Mutating a nanobody against the domain amino terminal to FKBP-type peptidyl-prolyl isomerase

The target was the domain amino terminal to FKBP-type peptidyl-prolyl isomerase, from Pasteurellaceae: MKKLMKPIFVCLTLAVLTACSSKSSWTRLNDSEVDQKSYAIAYGATAQTYADRVNESYDIDSFMNGVDDWYNKKVNLPVEQIRAMILNRLMDHNIYAYYSGVLYAADLQGNFNHLDPSCWDLVQTPSMTQGIHDAMLDIQKNKVRGDEYIKNGVEQILHLCVKTMVEDEHKQEVNSKAKGKKSAKAAQKQKSAK

The starting nanobody, numbered sequentially like the target, was: QVQLQESGGGLVQPGGSLRLSCAASGFTFLIPEMRWYRQAPGEEREFVAFIIVYSDRINYADSVKGRFTISRDNGKNTLYLQMNSLKPEDTAVYFCVAKPFMGPPSWGQGTQVTVSS

Co-folded model of the target and the binder:
């Protein structure tokens, strides 16, 4: 069946079961709209996570609905509950793919905090969604990219993120020195009053 | 997912030099940070140096600063540790560590460095 006309489900806060559309809801950007650094790190991270899992055959549309819903803040279940749910292999194949997409999107976002909490602000989620999608397709085709477009985009975001890390560390060092001076000044004032 | 192989360890006299290498293979595409650690017998693993890939940021433990130099070969996925002015206190197994963007750190098997007269 090449085309299925299905009612559009509103996957809000109501029912988890209605979130399992057979087609993805995310929208592919025009080439000129793609943020290279966001696309590239999402592509690279997805290849890093999934390229060795050749036996996992996700329904990609369901997986990408989970990714898109997470980045659009449409997922109301706590990540810990979702993690517990996907351990149940009796779950419907498309629902399993959906929640796997949600959990992956959350993990990818969280890994920016390992570099610096400000790093997530440097990316554009529509471009990340497209990078994740393209990586999942390329993994299925055993054709994972490592070309200059991807390498340069990864270099761009990691370089920017490292600059943010350095700036935040400098602010923290200055604040610590200011606190030390206040403490020493307070102690010196206390001694003088004696 | 990432395989690390250290080499270049050995026996050296105090004041001597060694150059350690760490060759990375497998999925080396997205590894923002690499490190050297060491472990002397009966002690916990100790940080030695790190390098942030795609930047010039490098840091050393105070005990090796000025004597050791961490570097990476652009395009060859190889991390180096140049160790000069070696002391008996530098005797340890040295480990290369890759911290990928996704997933847990990968550790090499280690290479023995022994500094003795």
């Amino acid at each position: 069946m090449k085309k299925l006309m299905k009612p559009i489900f509103v996957c809000l806060t109501l029912a988890v079961l209605t979130a399992c559309s057979s087609k993805s809801s995310w929208t592919r950007l025009n080439d000129s709209e793609v943020d290279q650094k966001s696309y590239a790190i999402a592509y690279g991270a997805t290849a890093q996570t999934y390229a060795d899992r050749v036996n996992e055959s996700y329904d990609i549309d369901s997986f990408m609905n989970g990714v898109d819903d997470w980045y659009n803040k449409k997922v109301n279940l706590p990540v810990e509950q979702i993690r517990a749910m996907i351990l149940n292999r009796l779950m419907d194949h498309n629902i399993y793919a959906y929640y796997s997409g949600v959990l992956y999107a959350a993990d990818l976002q969280g890994n920016f905090n390992h570099l610096d909490p400000s790093c997530w602000d440097l990316v554009q989620t529509p471009s990340m969604t497209q990078g994740i999608h393209d990586a999942m397709l390329d993994i299925q085709k055993n054709k994972v990219r490592g070309d200059e477009y991807i390498k340069n985009g990864v270099e761009q975001i990691l370089h920017l993120c490292v600059k943010t890390m350095v700036e935040d560390e400098h602010k923290q060092e200055v604040n610590s020195k200011a606190k030390g001076k206040k403490s020493a000044k307070a102690a010196q004032k206390q001694k003088s009053a004696k | 997912q990432v395989q690390l192989q250290e080499s270049g360890g050995g026996l050296v006299q105090p004041g001597g030099s060694l150059r350690l290498s760490c060759a990375a293979s497998g999925f080396t595409f997205l590894i923002p940070e690499m490190r050297w650690y060491r472990q002397a017998p009966g002690e916990e693993r100790e940080f030695v140096a790190f390098i942030i890939v795609y930047s010039d940021r490098i840091n050393y433990a105070d005990s090796v600063k000025g004597r050791f130099t961490i570097s990476r070969d652009n395009g060859k996925n190889t991390l180096y540790l140049q160790m000069n002015s070696l002391k008996p206190e530098d005797t340890a197994v040295y480990f290369c560590v890759a911290k990928p963007f996704m997933g847990p750190p990968s550790w090499g098997q280690g290479t023995q460095v022994t500094v003795s007269s």

All structures and outcomes here are a model's predictions, and none was measured in a laboratory.

Round 1 put tryptophan in place of the binder's Phe29 and arginine in place of Ser55, and the design ranked about the same as the start. Trp29 met the same target residues as phenylalanine: Gly44, Ile150, Lys151 and Val154. Arg55 left the target's Val162 and hydrogen-bonded to the backbone of His159, but sat near the like-charged Lys163. The pose shifted and hydrogen bonds were lost elsewhere, so gains and costs may have cancelled. The start remained the incumbent.

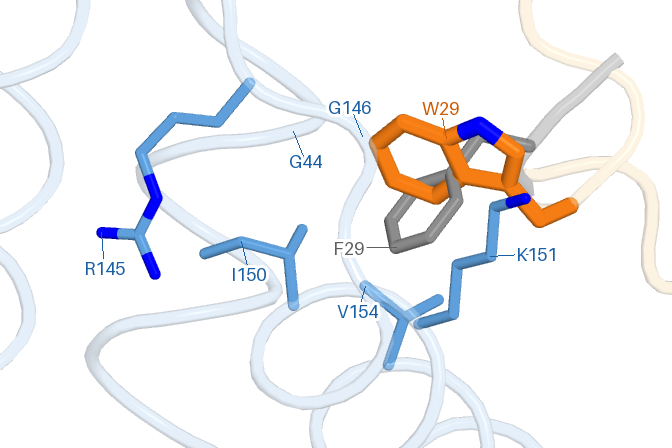
Tryptophan in place of Phe29 near the target's Ile150, Lys151 and Val154, with the old binder laid onto the new pose (old side chain gray, new orange, target blue). Each close-up shows one of several predicted models, with close polar atoms joined by dashes; the discussion ignores those that don't recur across predictions.

With leucine in place of Phe27 and methionine in place of Tyr54, round 2 ranked far worse. Position 27 moved from the target's Ala47 to Gln48. Met54 gained a backbone hydrogen bond to the target's His159 but lost the tyrosine's packing against Leu158. Flexible chains may have covered these helical surfaces less well than flat rings.

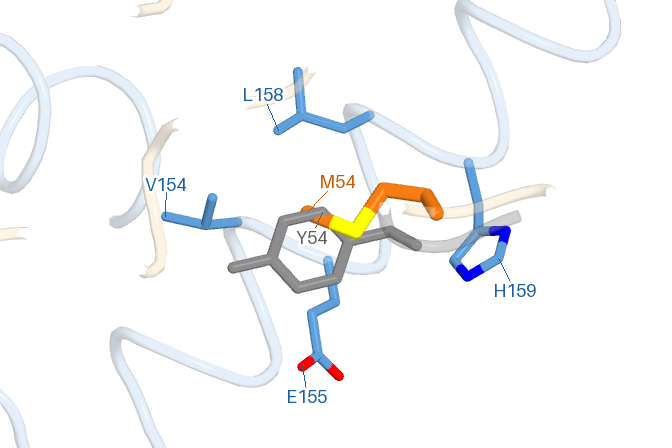
Methionine in place of Tyr54, with the target's Glu155, Leu158 and His159.

Round 3 tried arginine in place of Phe29 and aspartate in place of Leu30. Computed binding fell sharply, and the model could not place the binder reliably. The original pair had covered the target's Gly44, Ala45, Ile150 and Val154, a nonpolar patch where burying charges would probably be costly.

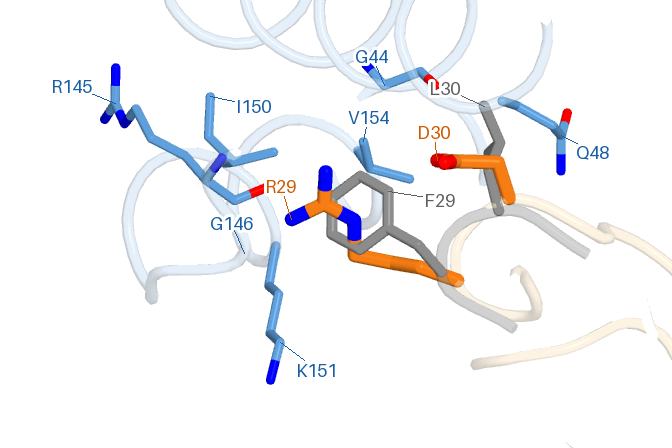
Arginine in place of Phe29 and aspartate in place of Leu30, laid onto the earlier pose near the target's Gly44, Gln48 and Val154.

Round 4 combined tyrosine in place of Leu30, phenylalanine in place of Arg57 and threonine in place of Phe101. By the model, it was far less likely to bind, and no dependable pose emerged. Phe101, in CDR3, had nestled among the target's Ile41, Ala45, Leu108, Asn111, Phe112 and Leu115, a largely hydrophobic pocket that threonine seemed too small to fill. Arg57's salt bridge to the target's Glu169 was also forfeited.

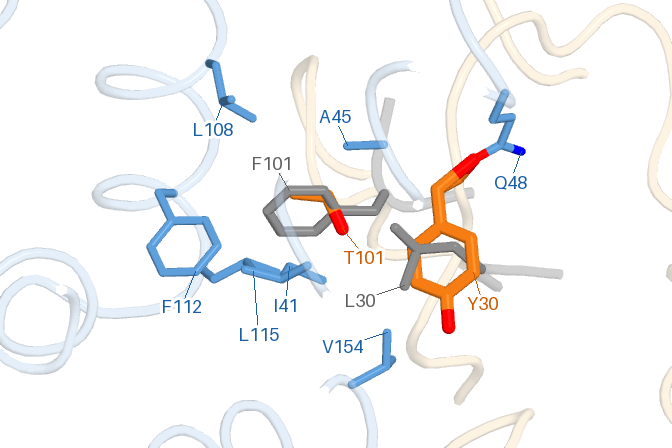
Threonine in place of Phe101 and tyrosine in place of Leu30, with the target's Ile41, Leu108, Phe112 and Leu115.

Phenylalanine in place of Ile52, threonine in place of Arg57 and serine in place of Phe101 made round 5 rank far worse. Its placement was uncertain. Ile52 had rested on the target's Val162, and the other mutations again removed the bridging charge and the pocket's ring, so the causes could not be separated.

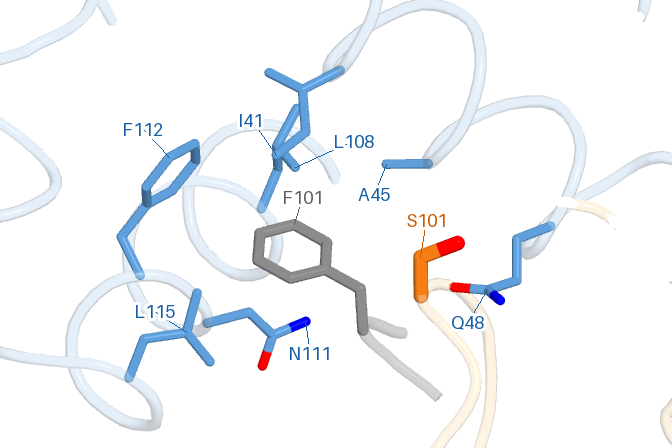
Serine in place of Phe101, laid onto the earlier pose among the target's Ile41, Leu108, Phe112 and Leu115.

In round 6, leucine in place of Phe27, isoleucine in place of Arg57 and tyrosine in place of Phe101 sent computed binding far down. No convincing complex formed. Tyrosine kept a ring at 101, but its hydroxyl may have lacked room or a polar partner in the pocket. Losing Phe27's ring and Arg57's charge could also have contributed.

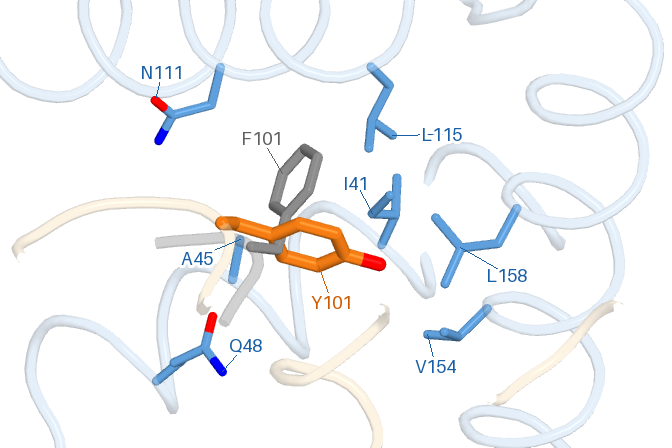
Tyrosine in place of Phe101, laid onto the earlier pose near the target's Ile41, Asn111 and Leu115.

Round 7 placed tryptophan at Phe29, tyrosine at Leu30 and lysine at Arg57, and ranked worse. Lys57 preserved the salt bridge. Tyr30 reached the target's Ile41 but lost the backbone hydrogen bond to Gln48, while Trp29 slipped off Gly44 and Ile150. As the pose shifted, the binder's Phe101 and Met102 lost hydrogen bonds too, suggesting that adjacent bulky rings crowded the site.

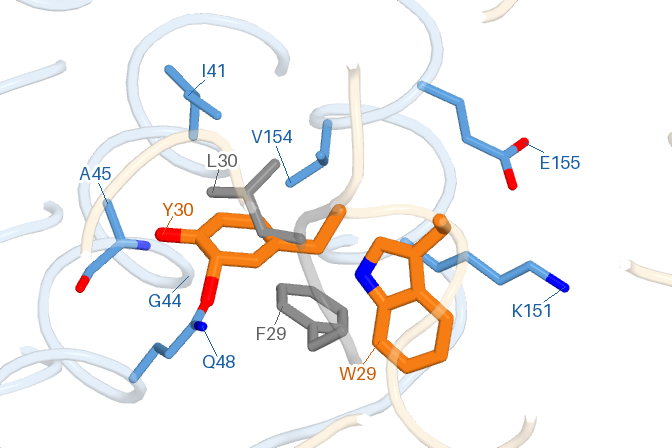
Tyrosine in place of Leu30 and tryptophan in place of Phe29, with the target's Ile41, Gln48, Lys151 and Val154.

Valine in place of Pro100 and threonine in place of Phe101 left round 8 far less likely to bind, by the model. The pose was unresolved. Pro100 had only grazed the target's Gln48, though it may have stiffened the loop. This loss came with Arg57 intact, which strengthened the suspicion that the pocket needed its ring.

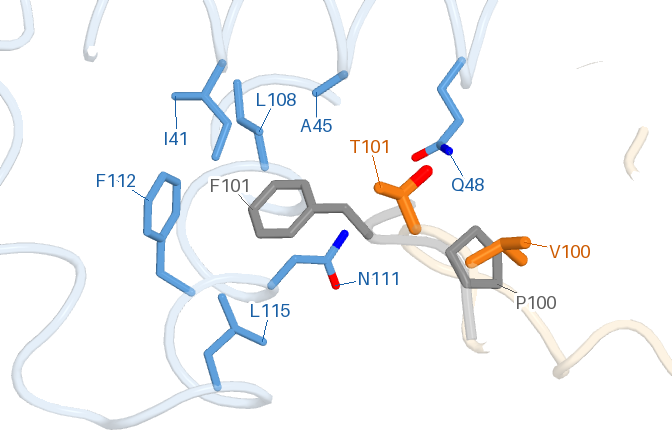
Threonine in place of Phe101 and valine in place of Pro100, laid onto the earlier pose near the target's Gln48, Leu108 and Phe112.

Round 9 introduced methionine in place of Leu30 and valine in place of Met102, and computed binding went up. Met30, in CDR1, gave up the target's Gln48 but added Ile41 and Val154 to Gly44 and Ala45, as a flexible nonpolar chain can. Val102 touched less than methionine had, retaining only the target's Ala45 and Gln48. Met30's reach was a plausible explanation, although neither mutation was tested alone. Both entered the new incumbent.

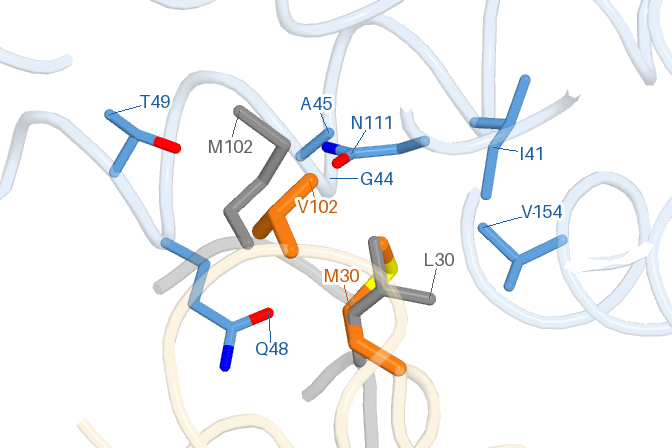
Methionine in place of Leu30 and valine in place of Met102, with the target's Ile41, Ala45, Gln48 and Val154.

Round 10, with tyrosine in place of Phe27 and serine in place of Val102, ranked worse than that incumbent. Tyr27 kept the ring's contacts with the target's Ala47, Gln48 and Val144, and hydrogen-bonded to the backbone of Arg145. Ser102 traded packing against the target's Gln48 for a bond to Thr49, and the pose moved. The new hydrogen bonds may not have repaid the cost of taking polar groups out of water.

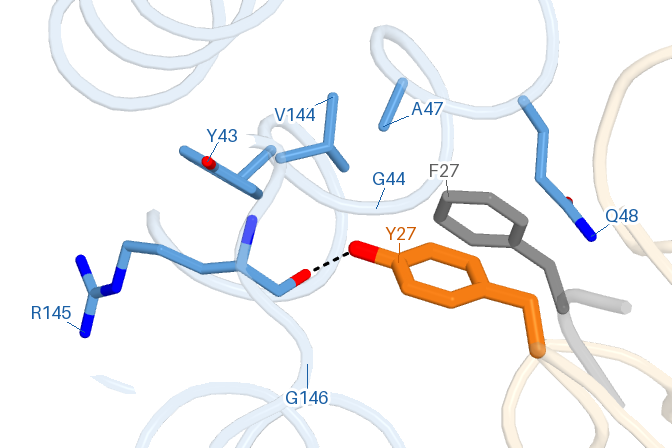
Tyrosine in place of Phe27, with the target's Ala47, Gln48, Val144 and Arg145.

Computed binding dropped steeply in round 11, which had asparagine in place of Phe27 and glutamine in place of Asp56. Asn27 lost the target's Ala47 and Val144 and merely brushed Gln48. Position 56 made no lasting contact in either form, so the missing ring was the likelier cause.

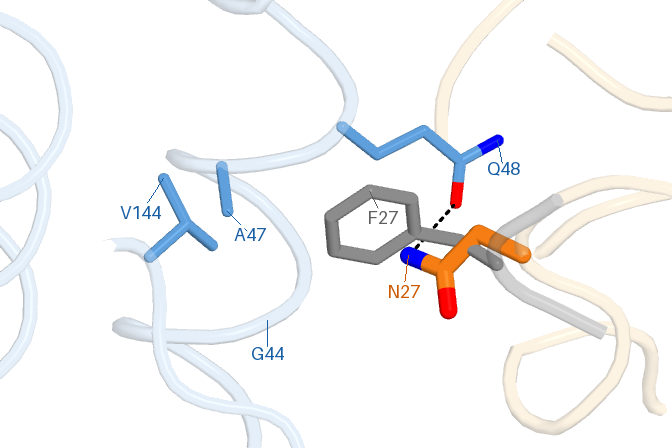
Asparagine in place of Phe27, with the target's Ala47, Gln48 and Val144.

Round 12 used tyrosine in place of Phe29 and lysine in place of Arg57, and the model judged it more likely to bind. Tyr29 lay against the target's Ile150, Lys151 and Val154 just as phenylalanine had. Lys57 held the salt bridge to the target's Glu169 but no longer touched Val166. The contacts did not explain the gain. Both mutations were carried into the incumbent.

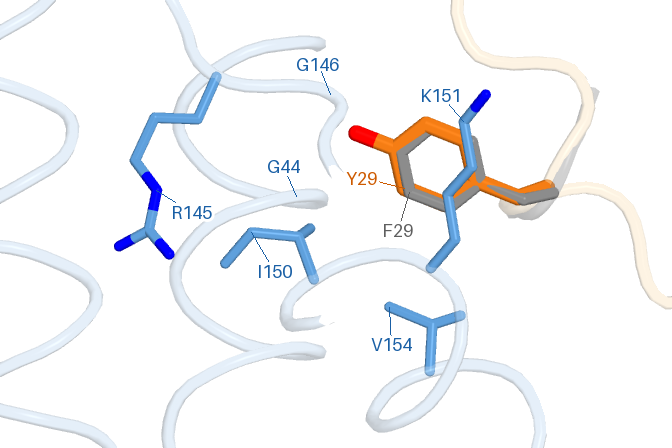
Tyrosine in place of Phe29, with the target's Ile150, Lys151 and Val154.

With leucine in place of Glu33 and proline in place of Val102, round 13 ranked far worse. Leu33 only skimmed the target's Val162 and Met165, where glutamate had made no steady contact. Pro102 kept the target's Ala45, added Asn111 and made a backbone hydrogen bond to Gln48. The pose shifted, pulling the binder's Phe27 off Gln48. Proline may have strained CDR3, but the contacts hardly accounted for so large a loss.

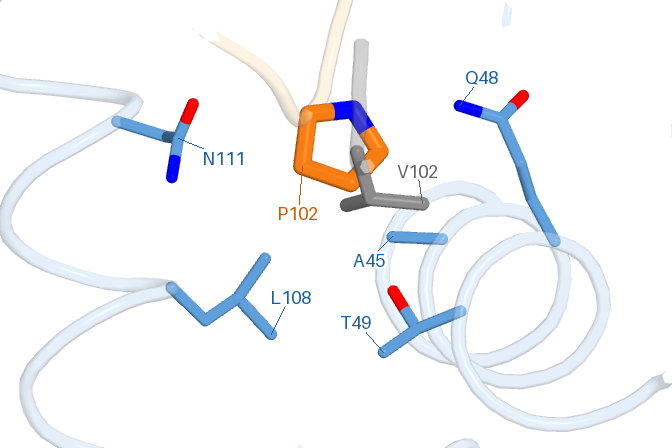
Proline in place of Val102, with the target's Ala45, Gln48 and Asn111.

Round 14 brought asparagine in place of Tyr29, methionine in place of Glu33 and tryptophan in place of Phe50. Computed binding went far down. Met33 and Trp50 found new contacts on the target's Met165 and Val166, respectively, in a shifted pose. Asn29, however, abandoned the target's Ile150, Lys151 and Val154, and uncovering that patch probably outweighed the additions.

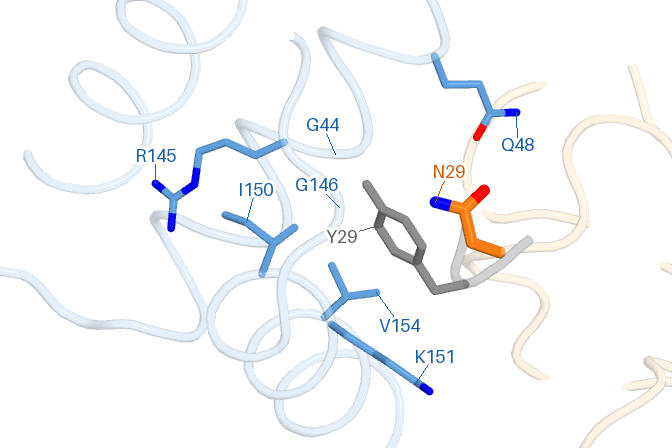
Asparagine in place of Tyr29, with the target's Gln48, Ile150, Lys151 and Val154.

Serine in place of Glu33, asparagine in place of Tyr54 and threonine in place of Phe101 made round 15 far less likely to bind, by the model. The binder found no settled position. Small polar residues had replaced both the ring in the pocket and the ring against the target's Glu155, Leu158 and His159, presumably leaving too little to anchor it.

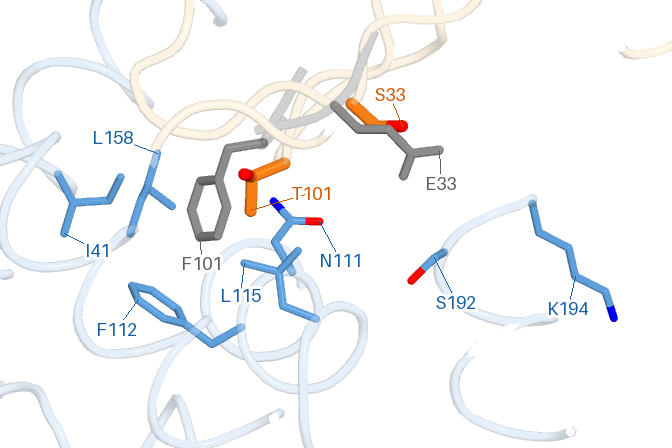
Threonine in place of Phe101 and serine in place of Glu33, laid onto the earlier pose near the target's Ile41, Phe112, Leu115 and Leu158.

Round 16 put isoleucine in place of Pro32, tyrosine in place of Glu33 and methionine in place of Val102, and ranked better. Where proline had scarcely met the target's Leu115, Ile32 packed against Leu115, Leu158 and Met165. The restored Met102 reached the target's Leu108 and Asn111 again and regained its backbone bond to Gln48. Tyr33 made no steady contact. Fuller hydrophobic packing around Phe101, in a shifted pose, was the likely benefit, and all three mutations joined the incumbent.

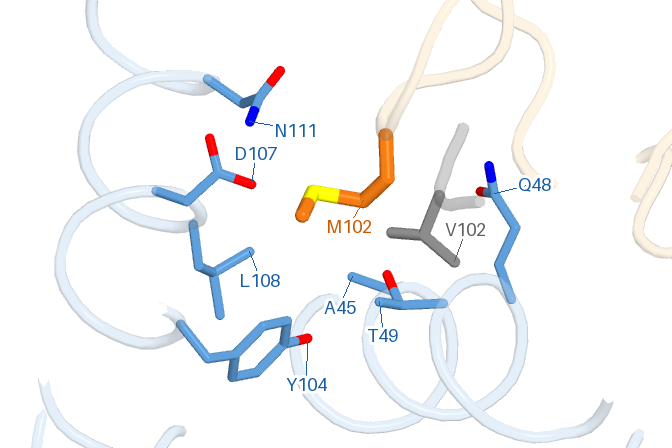
Methionine in place of Val102, with the target's Ala45, Gln48, Leu108 and Asn111.

Round 17 tried threonine in place of Tyr54 and leucine in place of Asn59, and computed binding went down. Thr54 kept the target's Leu158 and the backbone bond to His159 but lost Glu155. Position 59 moved from the target's Glu167 to His170, and the pose shift took the binder's Ile32 off Leu115. Changes in CDR2 may thus have loosened packing elsewhere.

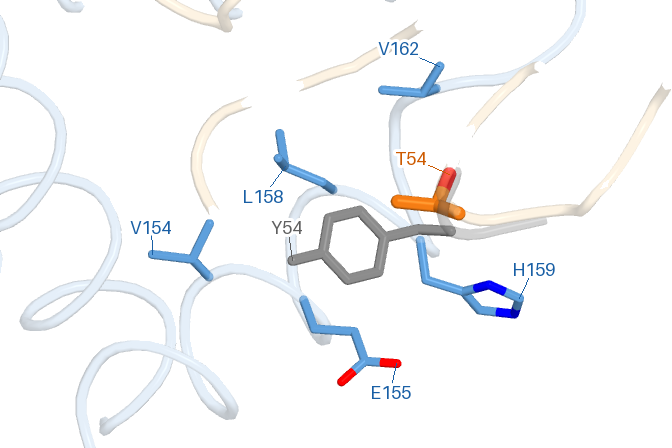
Threonine in place of Tyr54, with the target's Glu155, Leu158 and His159.

Phenylalanine in place of Tyr54 and arginine in place of Phe101 left round 18 ranking far worse. The model offered no trustworthy pose. Position 54 lost only a hydroxyl, whereas arginine brought a charge to the hydrophobic pocket, making it the stronger suspect.

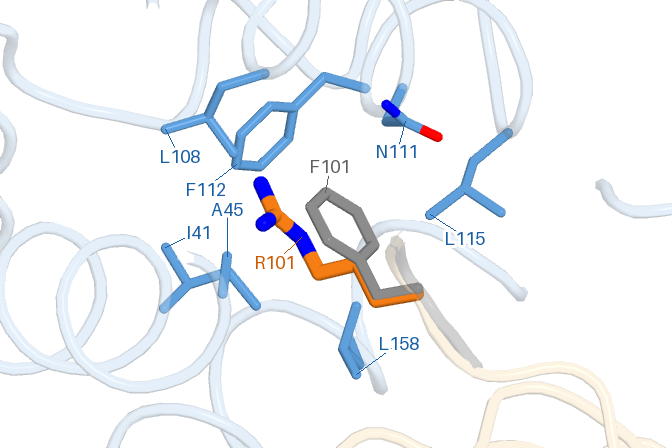
Arginine in place of Phe101, laid onto the earlier pose among the target's Ile41, Leu108, Phe112 and Leu115.

The best design was the round 16 incumbent, which ranked far better than the start and had a confidently predicted interface. It differed from the start by Tyr29, Met30, Ile32, Tyr33 and Lys57, and its sequence was: QVQLQESGGGLVQPGGSLRLSCAASGFTYMIIYMRWYRQAPGEEREFVAFIIVYSDKINYADSVKGRFTISRDNGKNTLYLQMNSLKPEDTAVYFCVAKPFMGPPSWGQGTQVTVSS

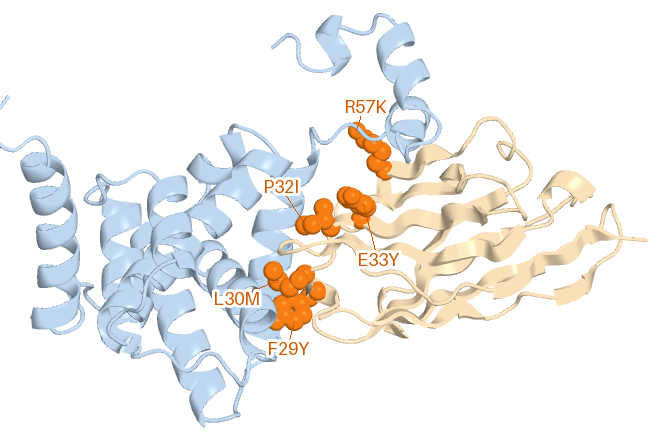
The final complex, with the target pale blue, the binder pale orange and the side chains that differ from the start as orange spheres.

Above all, the predictions favored phenylalanine at binder position 101, in the pocket lined by the target's Ile41, Leu108, Phe112 and Leu115. Every design that replaced it, whether with threonine, serine, tyrosine or arginine, lost a reliable pose, though each carried other mutations too. Around it they favored nonpolar side chains: methionine at 30 against the target's Ile41 and Val154, isoleucine at 32 against Leu115, Leu158 and Met165, and methionine or valine at 102 against Ala45.

They also favored aromatic rings on the neighboring helical surfaces: phenylalanine at binder position 27 against the target's Ala47 and Gln48, tyrosine or phenylalanine at 29 against Ile150, Lys151 and Val154, and tyrosine at 54 against Glu155 and Leu158. A positive residue at 57 was present in every improvement, although the final Lys57 bonded to the backbone of the target's Met165 instead of pairing with Glu169. The things to avoid, by these predictions, were charges on the hydrophobic patches, small polar residues in place of the rings, and bulkier rings at 29 and 30 together.